The target was a DUF4304 domain-containing protein from the Parcubacteria group: MTFRINNLNYNLTELVRRLGYRPIGYTPQNELNCVRPLGGDYPRFHIYLKEDPRIITFNIHLDQKKPSYEGTAAHAGDYESDAVKQEVEWLKKVIYESA

The starting binder was a nanobody, numbered sequentially along its chain: EVQLVESGGGLVQPGGSLTLSCAASGFTVSSYVMAWYRQAPGKKRELVAGIKRRGTTYYDDSVKGRFTISRDNAKNSVYLQMNSLRAEDTAVYYCARLAVFVDGEEKDVWGQGTLVTVSS

Folding the sequences together gives this model.
């Protein structure tokens, strides 16, 4: 699931940590790659942030289990489940309240 | 009708000062993120300064220490005090009410712009 916010002079690392996410690096496409485990290592929410000068794009999915191989696409998972929809609504609420 | 009307632009010498005003109607400025952007000829429209709903301000690095954003809730207005003006500050300046979400029901609102020319 994807949503976009205006870039209100965010520090991306500070923003994702405030949202309860841990950065785990940048993709080759220069997107900030972040995770939020739900109790163990998995399941976990996975977000990618693409920062443009005026817009930040969030792409969110739920990883049900560890990828089989190193370098497997980290966003392979459920994009449209009720859990992902609820996480998106939570993220939007926190972002809105902090703006 | 939601509207933003900028005023106060003009011609000024380097090192001079100007105050830009943005009068808002149809909404309360303290309920939204308000910002100033500028667009120089041949360049993209870029952030200058913003003020968040609770009053936290932020600035582009190129204007820090020289420009101050403020708002007056009683007059429902936002201001940009510009000091120590330089030739590179020459641009059309736009007041904006920023939506938090790009794809939400609320959209960004822009004024018509006011021209600031800094000329030696």
């Amino acid at each position: 699931m994807t949503f976009r916010i205006n870039n209100l002079n965010y520090n991306l690392t500070e923003l994702v940590r405030r949202l309860g996410y841990r950065p785990i690096g940048y993709t080759p496409q220069n997107e900030l790659n972040c995770v939020r485990p739900l109790g163990g290592d998995y399941p976990r929410f996975h977000i990618y942030l693409k920062e443009d000068p005026r817009i930040i794009t969030f792409n969110i999915h739920l990883d049900q289990k560890k990828p089989s191989y190193e370098g497997t696409a980290a966003h392979a998972g459920d994009y449209e489940s009720d859990a992902v929809k609820q996480e998106v609504e939570w993220l939007k609420k926190v972002i809105y309240e902090s703006a | 009708e939601v509207q933003l009307v900028e005023s106060g632009g003009g011609l000024v010498q380097p090192g001079g000062s100007l105050t830009l005003s943005c009068a808002a109607s149809g909404f309360t400025v303290s309920s939204y993120v308000m910002a100033w952007y500028r667009q120089a000829p041949g360049k993209k429209r870029e952030l200058v300064a913003g003020i968040k709903r609770r009053g936290t301000t932020y600035y582009d690095d190129s204007v820090k220490g020289r420009f101050t954003i403020s708002r007056d809730n009683a007059k429902n207005s936002v201001y940009l005090q510009m000091n120590s003006l330089r030739a590179e500050d020459t641009a059309v300046y736009y007041c904006a009410r920023l939506a938090v979400f790009v794809d939400g029901e609320e959209k960004d609102v822009w004024g018509q712009g006011t021209l600031v020319t800094v000329s030696s």

Every structure and outcome below reflects a computational model's view of the interface, and none was measured in a laboratory.

The first step substituted R to F at position 53, in the binder's CDR2. The arginine had hydrogen-bonded to the backbone of target Y96 and A99, and had both bonded to and rested against the Y96 side chain. Our model estimated that the substitution diminished binding, so the starting design remained the parent sequence. F53 lay against Y96 and A99 without hydrogen bonds. Binder R54 gained a bond to the target E97 backbone, but binder V100 lost contact with target A99, and binder D108 lost its bond to target N6. Nonpolar contact apparently could not replace the arginine's polar network.

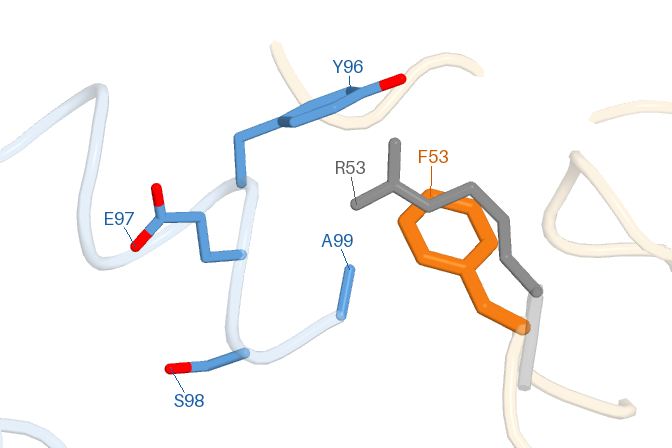
R to F at position 53, with the old side chain in gray, the new one in orange and target Y96, E97, S98 and A99 in blue. These views use one predicted model apiece and draw its polar contacts as dashes; a bond that most other predictions lack is treated as absent in the text.

The next step replaced the same hydrogen-bonding arginine with an aliphatic residue, R to L at position 53. Judged against the parent sequence, this conferred diminished predicted binding and was not kept. L53 touched target Y96 and A99 and made a main-chain hydrogen bond with A99. Binder S31, R54 and F101 picked up contacts, while V100 and D108 suffered the same losses as before. Leucine's side chain cannot donate hydrogen bonds, which probably outweighed the gains.

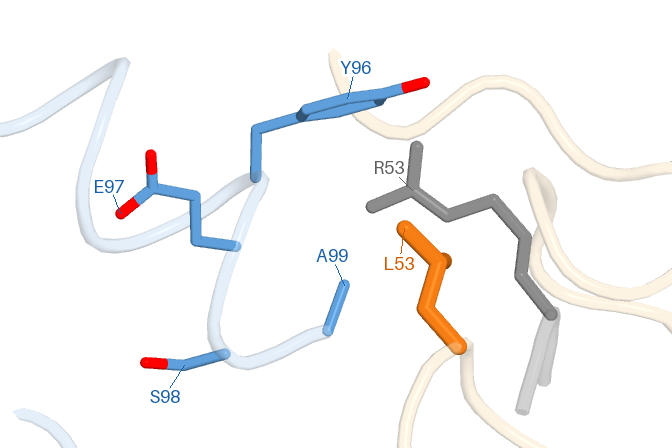
R to L at position 53, beside target Y96, E97, S98 and A99.

Step three substituted V to F at position 100, in CDR3, where valine had paired its backbone with target N6 and touched target Y96 and A99. The predicted consequence was weakened binding, and valine stayed. F100 kept those interactions and also reached target I5, L8 and I95, but binder V33 lost contact with target A99. The larger ring may have displaced its neighbors, so that touching more residues did not mean a better fit.

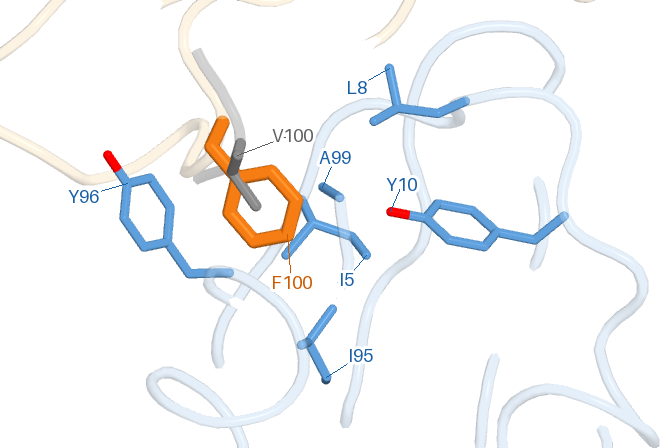
V to F at position 100, among target I5, L8, Y10, I95, Y96 and A99.

Step four, V to W at position 100, put a still larger ring in place of the valine next to target N6, Y96 and A99. It was computed to be strongly unfavorable for binding and was discarded. The model could not place this binder reliably, so no new contacts could be assigned. The indole was plausibly too bulky for the site.

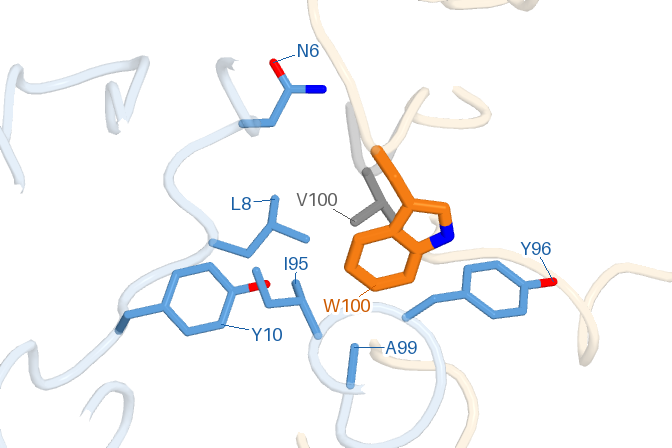
V to W at position 100, with target N6, L8, Y10, I95, Y96 and A99.

The same valine was exchanged in step five, V to Y at position 100. If this substitution was applied, binding was expected to fall sharply, and the parent sequence stood. Y100 kept the backbone pairing with target N6 and touched target L8, Y96 and A99. However, target A99 lost its contacts with binder V33 and K52 and its hydrogen bond from binder R53. Taken together, the aromatic variants suggested that this position had little spare room.

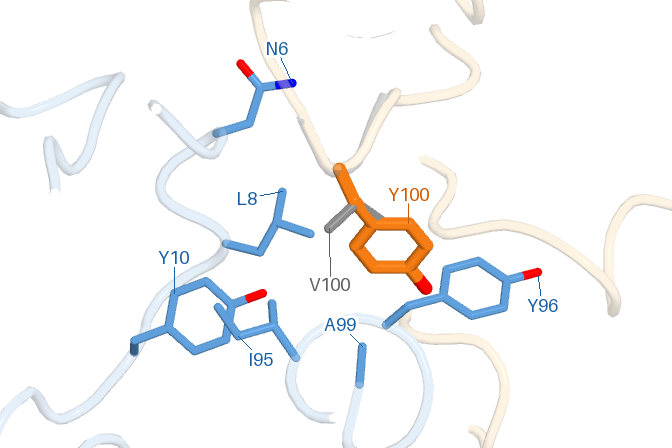
V to Y at position 100, with target N6, L8, Y10, I95, Y96 and A99.

Step six concerned K to M at position 52, a CDR2 lysine that had leaned on target A99. In the model this tended to worsen binding, and it was dropped. M52 still touched A99 and added target L8, so the contacts did not explain the decline. One possibility was that the positive charge had suited the nearby end of the target chain.

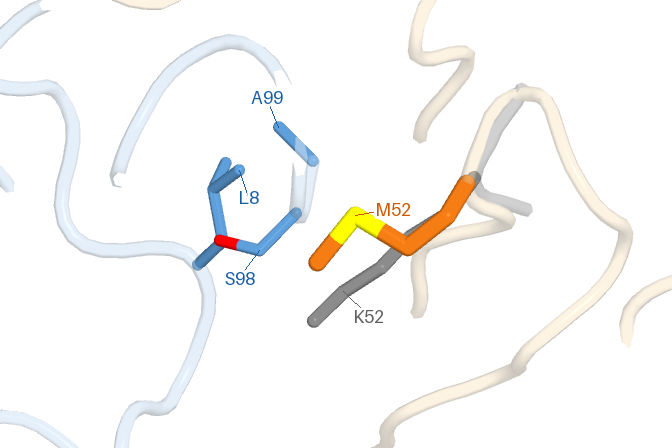
K to M at position 52, near target L8, S98 and A99.

Step seven substituted F to Y at position 101, whose ring had sat against target I5, K92 and Y96. Our model estimated that binding was essentially unchanged, and phenylalanine was retained. Y101 stayed against K92 and Y96 and hydrogen-bonded to the K92 backbone, but no longer touched I5, while binder V100 lost target A99. The polar gain may have roughly offset the lost packing.

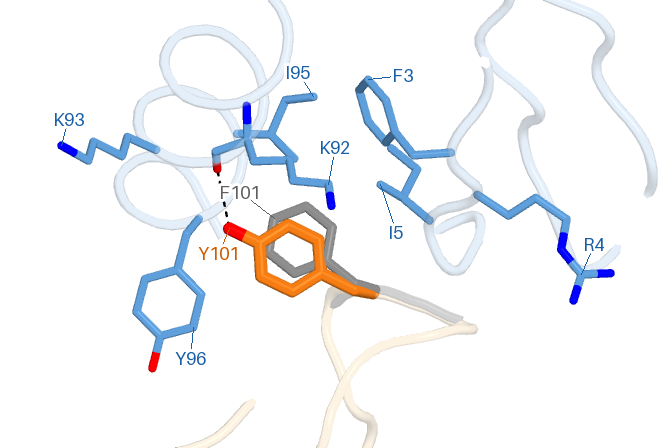
F to Y at position 101, with target residues including I5, K92 and Y96.

In step eight, F to S at position 101 exchanged the ring that met target I5, K92 and Y96 for a small polar group. Relative to the parent sequence, this conferred greatly diminished predicted binding and was rejected. No dependable bound arrangement emerged. Since tyrosine had been tolerated, the site probably needed a large, possibly aromatic, side chain to span the target's strand and helix.

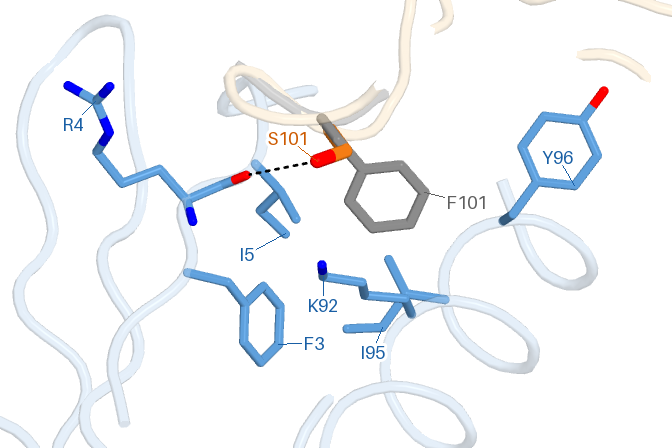
F to S at position 101, with target residues including I5, K92 and Y96.

Step nine substituted Y to F at position 59, a CDR2 tyrosine that had only grazed target N9. The computed consequence was strengthened binding, and the variant became the parent sequence. F59 formed a hydrogen bond to N9 through its backbone. Because the ring did not make this bond, removing the hydroxyl presumably acted indirectly, perhaps by letting the main chain settle closer to the target.

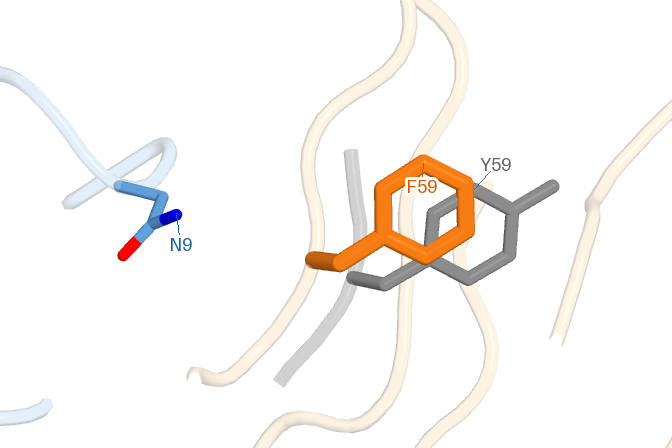
Y to F at position 59, beside target N9.

Step ten repeated R to L at position 53, now alongside F59, replacing the arginine bonded to target Y96 and A99. This was predicted to be highly unfavorable for binding and was not carried forward. L53 again touched both residues and paired its backbone with A99, and binder K52 gained a bond to the target L8 backbone. Binder L47, V100 and D108, however, lost their respective interactions with target N9, A99 and N6. The arginine seemed to help position the wider interface.

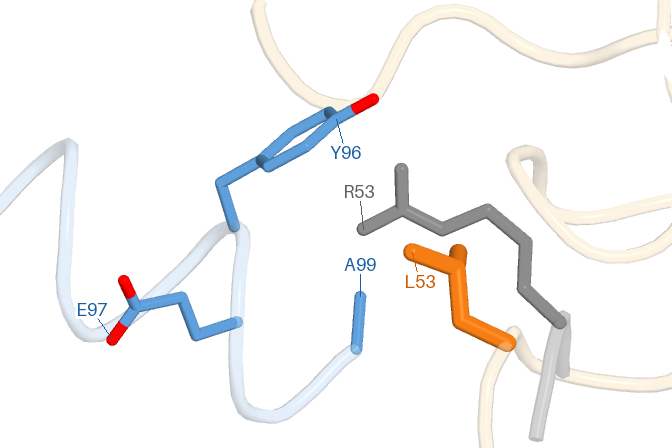
R to L at position 53, with target Y96, E97 and A99.

Step eleven substituted E to D at position 105, a CDR3 residue with no persistent target contact. With this substitution applied, binding was expected to go up, and D105 joined F59 in the parent sequence. The aspartate made no lasting contact either, and binder L98 drew back from target L8. The contacts therefore did not account for the gain, although the shorter side chain might have influenced the loop's shape.

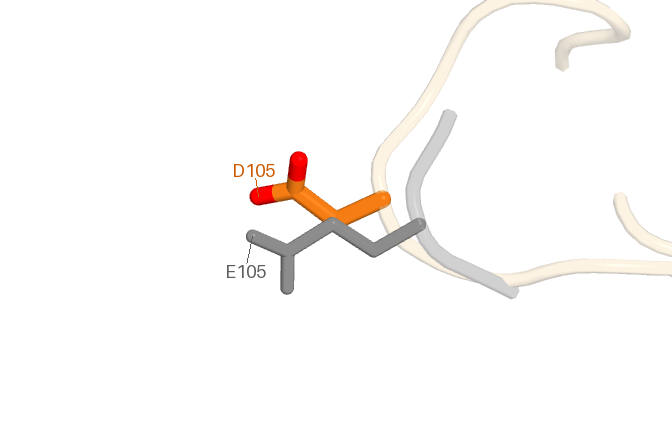
E to D at position 105, with no target residue near enough to be drawn.

Next came L to Y at position 98, a CDR3 leucine that by then only brushed target N6 and L8. This tended to worsen modelled binding severely, and leucine was kept. Y98 pressed against both residues, but hydrogen bonds were lost from binder R53 to the target Y96 side chain, from binder F59 to target N9 and from binder D108 to target N6. The ring may have acted as a wedge that separated polar partners elsewhere.

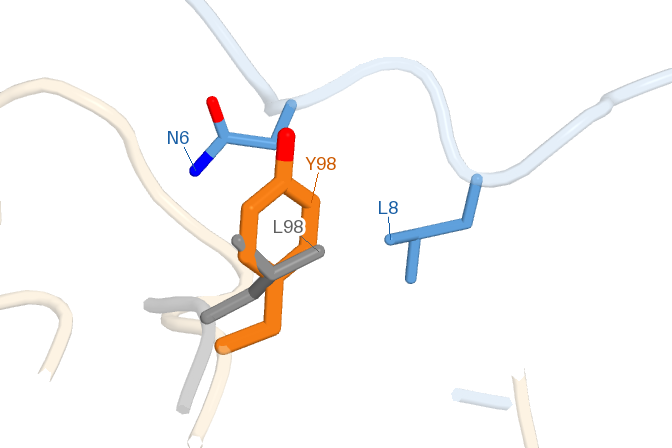
L to Y at position 98, next to target N6 and L8.

Step thirteen, F to Y at position 59, restored the hydroxyl on the residue whose backbone bonded to target N9. Our model estimated that the reversion diminished binding, so F59 remained. Y59 lost the hydrogen bond and once more scarcely reached N9. This mirrored the earlier result and supported a link between phenylalanine and that bond, even with D105 present.

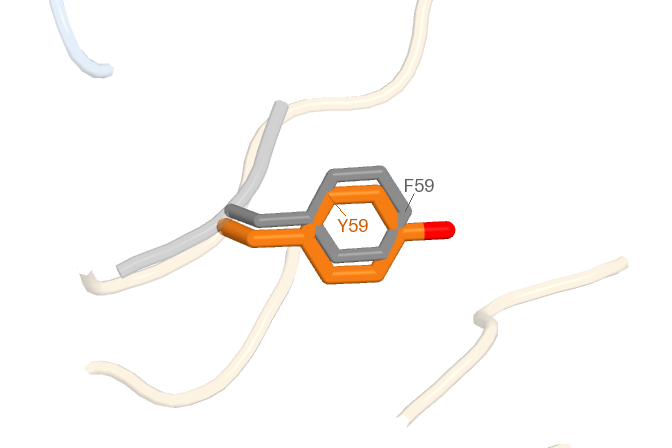
F to Y at position 59, with no target residue close enough to appear.

Step fourteen revisited R to F at position 53, removing the arginine that bonded to target Y96 and A99 from a binder carrying F59 and D105. Compared with that parent sequence, it conferred much weaker predicted binding and was set aside. F53 lay against both residues and made a main-chain bond with A99, while binder K52 and R54 bonded to the backbone of target L8 and E97, respectively. Binder F59 lost its bond to target N9, and V100 lost target A99. The new bonds apparently did not compensate for the original network.

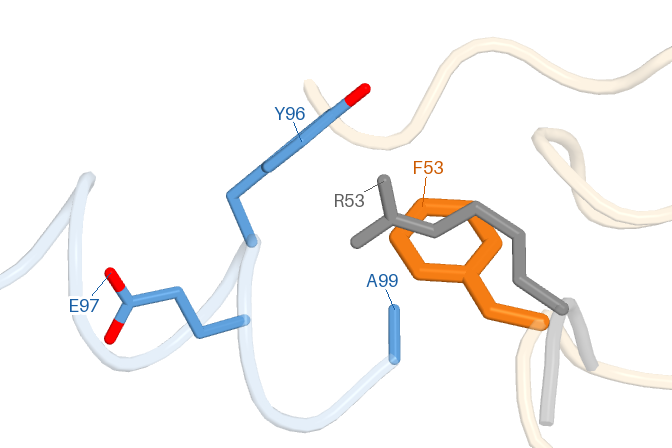
R to F at position 53, with target Y96, E97 and A99.

Step fifteen exchanged the same arginine for a short polar residue, R to N at position 53. The predicted consequence was greatly weakened binding, and arginine stayed. N53 touched target A99 and bonded to the target E97 backbone, but did not engage Y96. Among other rearrangements, binder Y58, F59 and V100 lost interactions, and binder R54 came near the like charge of target R18. Polarity alone seemed insufficient without arginine's reach or charge.

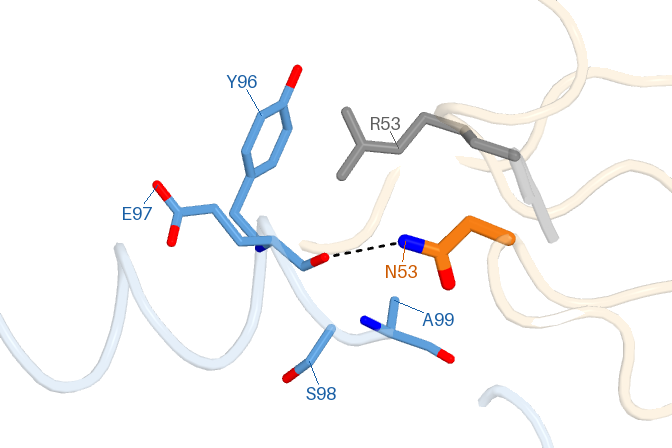
R to N at position 53, with target Y96, E97, S98 and A99.

Step sixteen substituted V to I at position 102, where valine had paired its backbone with target R4 and nestled against target R4, I5, N6 and I55. The substitution was computed to be favorable for binding and was adopted. I102 had the same partners, so no new contact explained the gain. Its extra carbon may have filled the existing space more snugly, while its branched shape still suited an extended backbone.

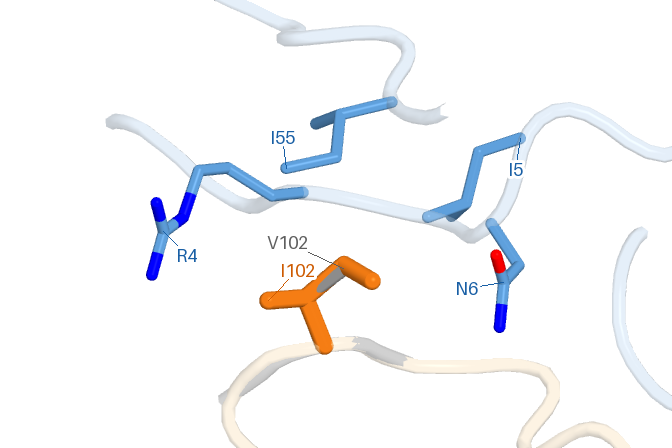
V to I at position 102, against target R4, I5, N6 and I55.

The best design combined F59, D105 and I102, had a confidently modelled interface, and was predicted to bind far better than the starting nanobody: EVQLVESGGGLVQPGGSLTLSCAASGFTVSSYVMAWYRQAPGKKRELVAGIKRRGTTYFDDSVKGRFTISRDNAKNSVYLQMNSLRAEDTAVYYCARLAVFIDGDEKDVWGQGTLVTVSS

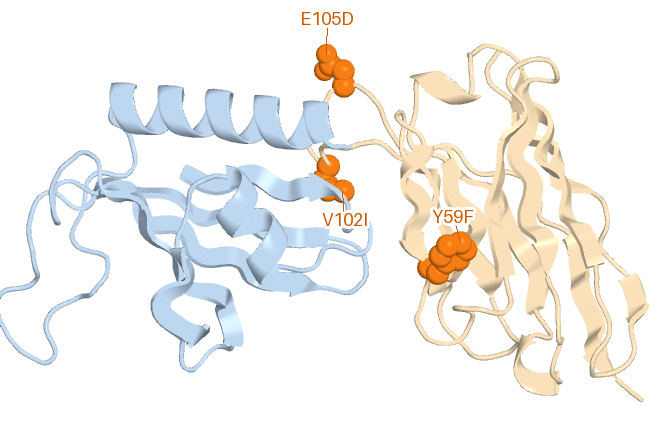
The whole final complex, with the target in pale blue, the binder in pale orange and the side chains that differ from the start as orange spheres.

Overall, the predictions favored a binder whose CDR3 paired with the target strand at R4 and N6 through the backbones of positions 102 and 100. They preferred compact valine at 100, an aromatic ring at 101 against target K92 and Y96, and isoleucine over valine at 102. In the final model, binder D103 and D108 also formed salt bridges with target R4 and R54, respectively, though neither was varied. In CDR2, the predictions favored arginine at 53 to hydrogen-bond with target Y96 and A99, lysine over methionine at 52, and phenylalanine at 59 with its backbone bond to target N9. Aspartate was preferred at CDR3 position 105, without a clear structural reason. The substitutions to avoid, on these predictions, were aromatic rings at 100, tyrosine at 98, serine at 101 and every tested replacement of R53, even where they created new contacts.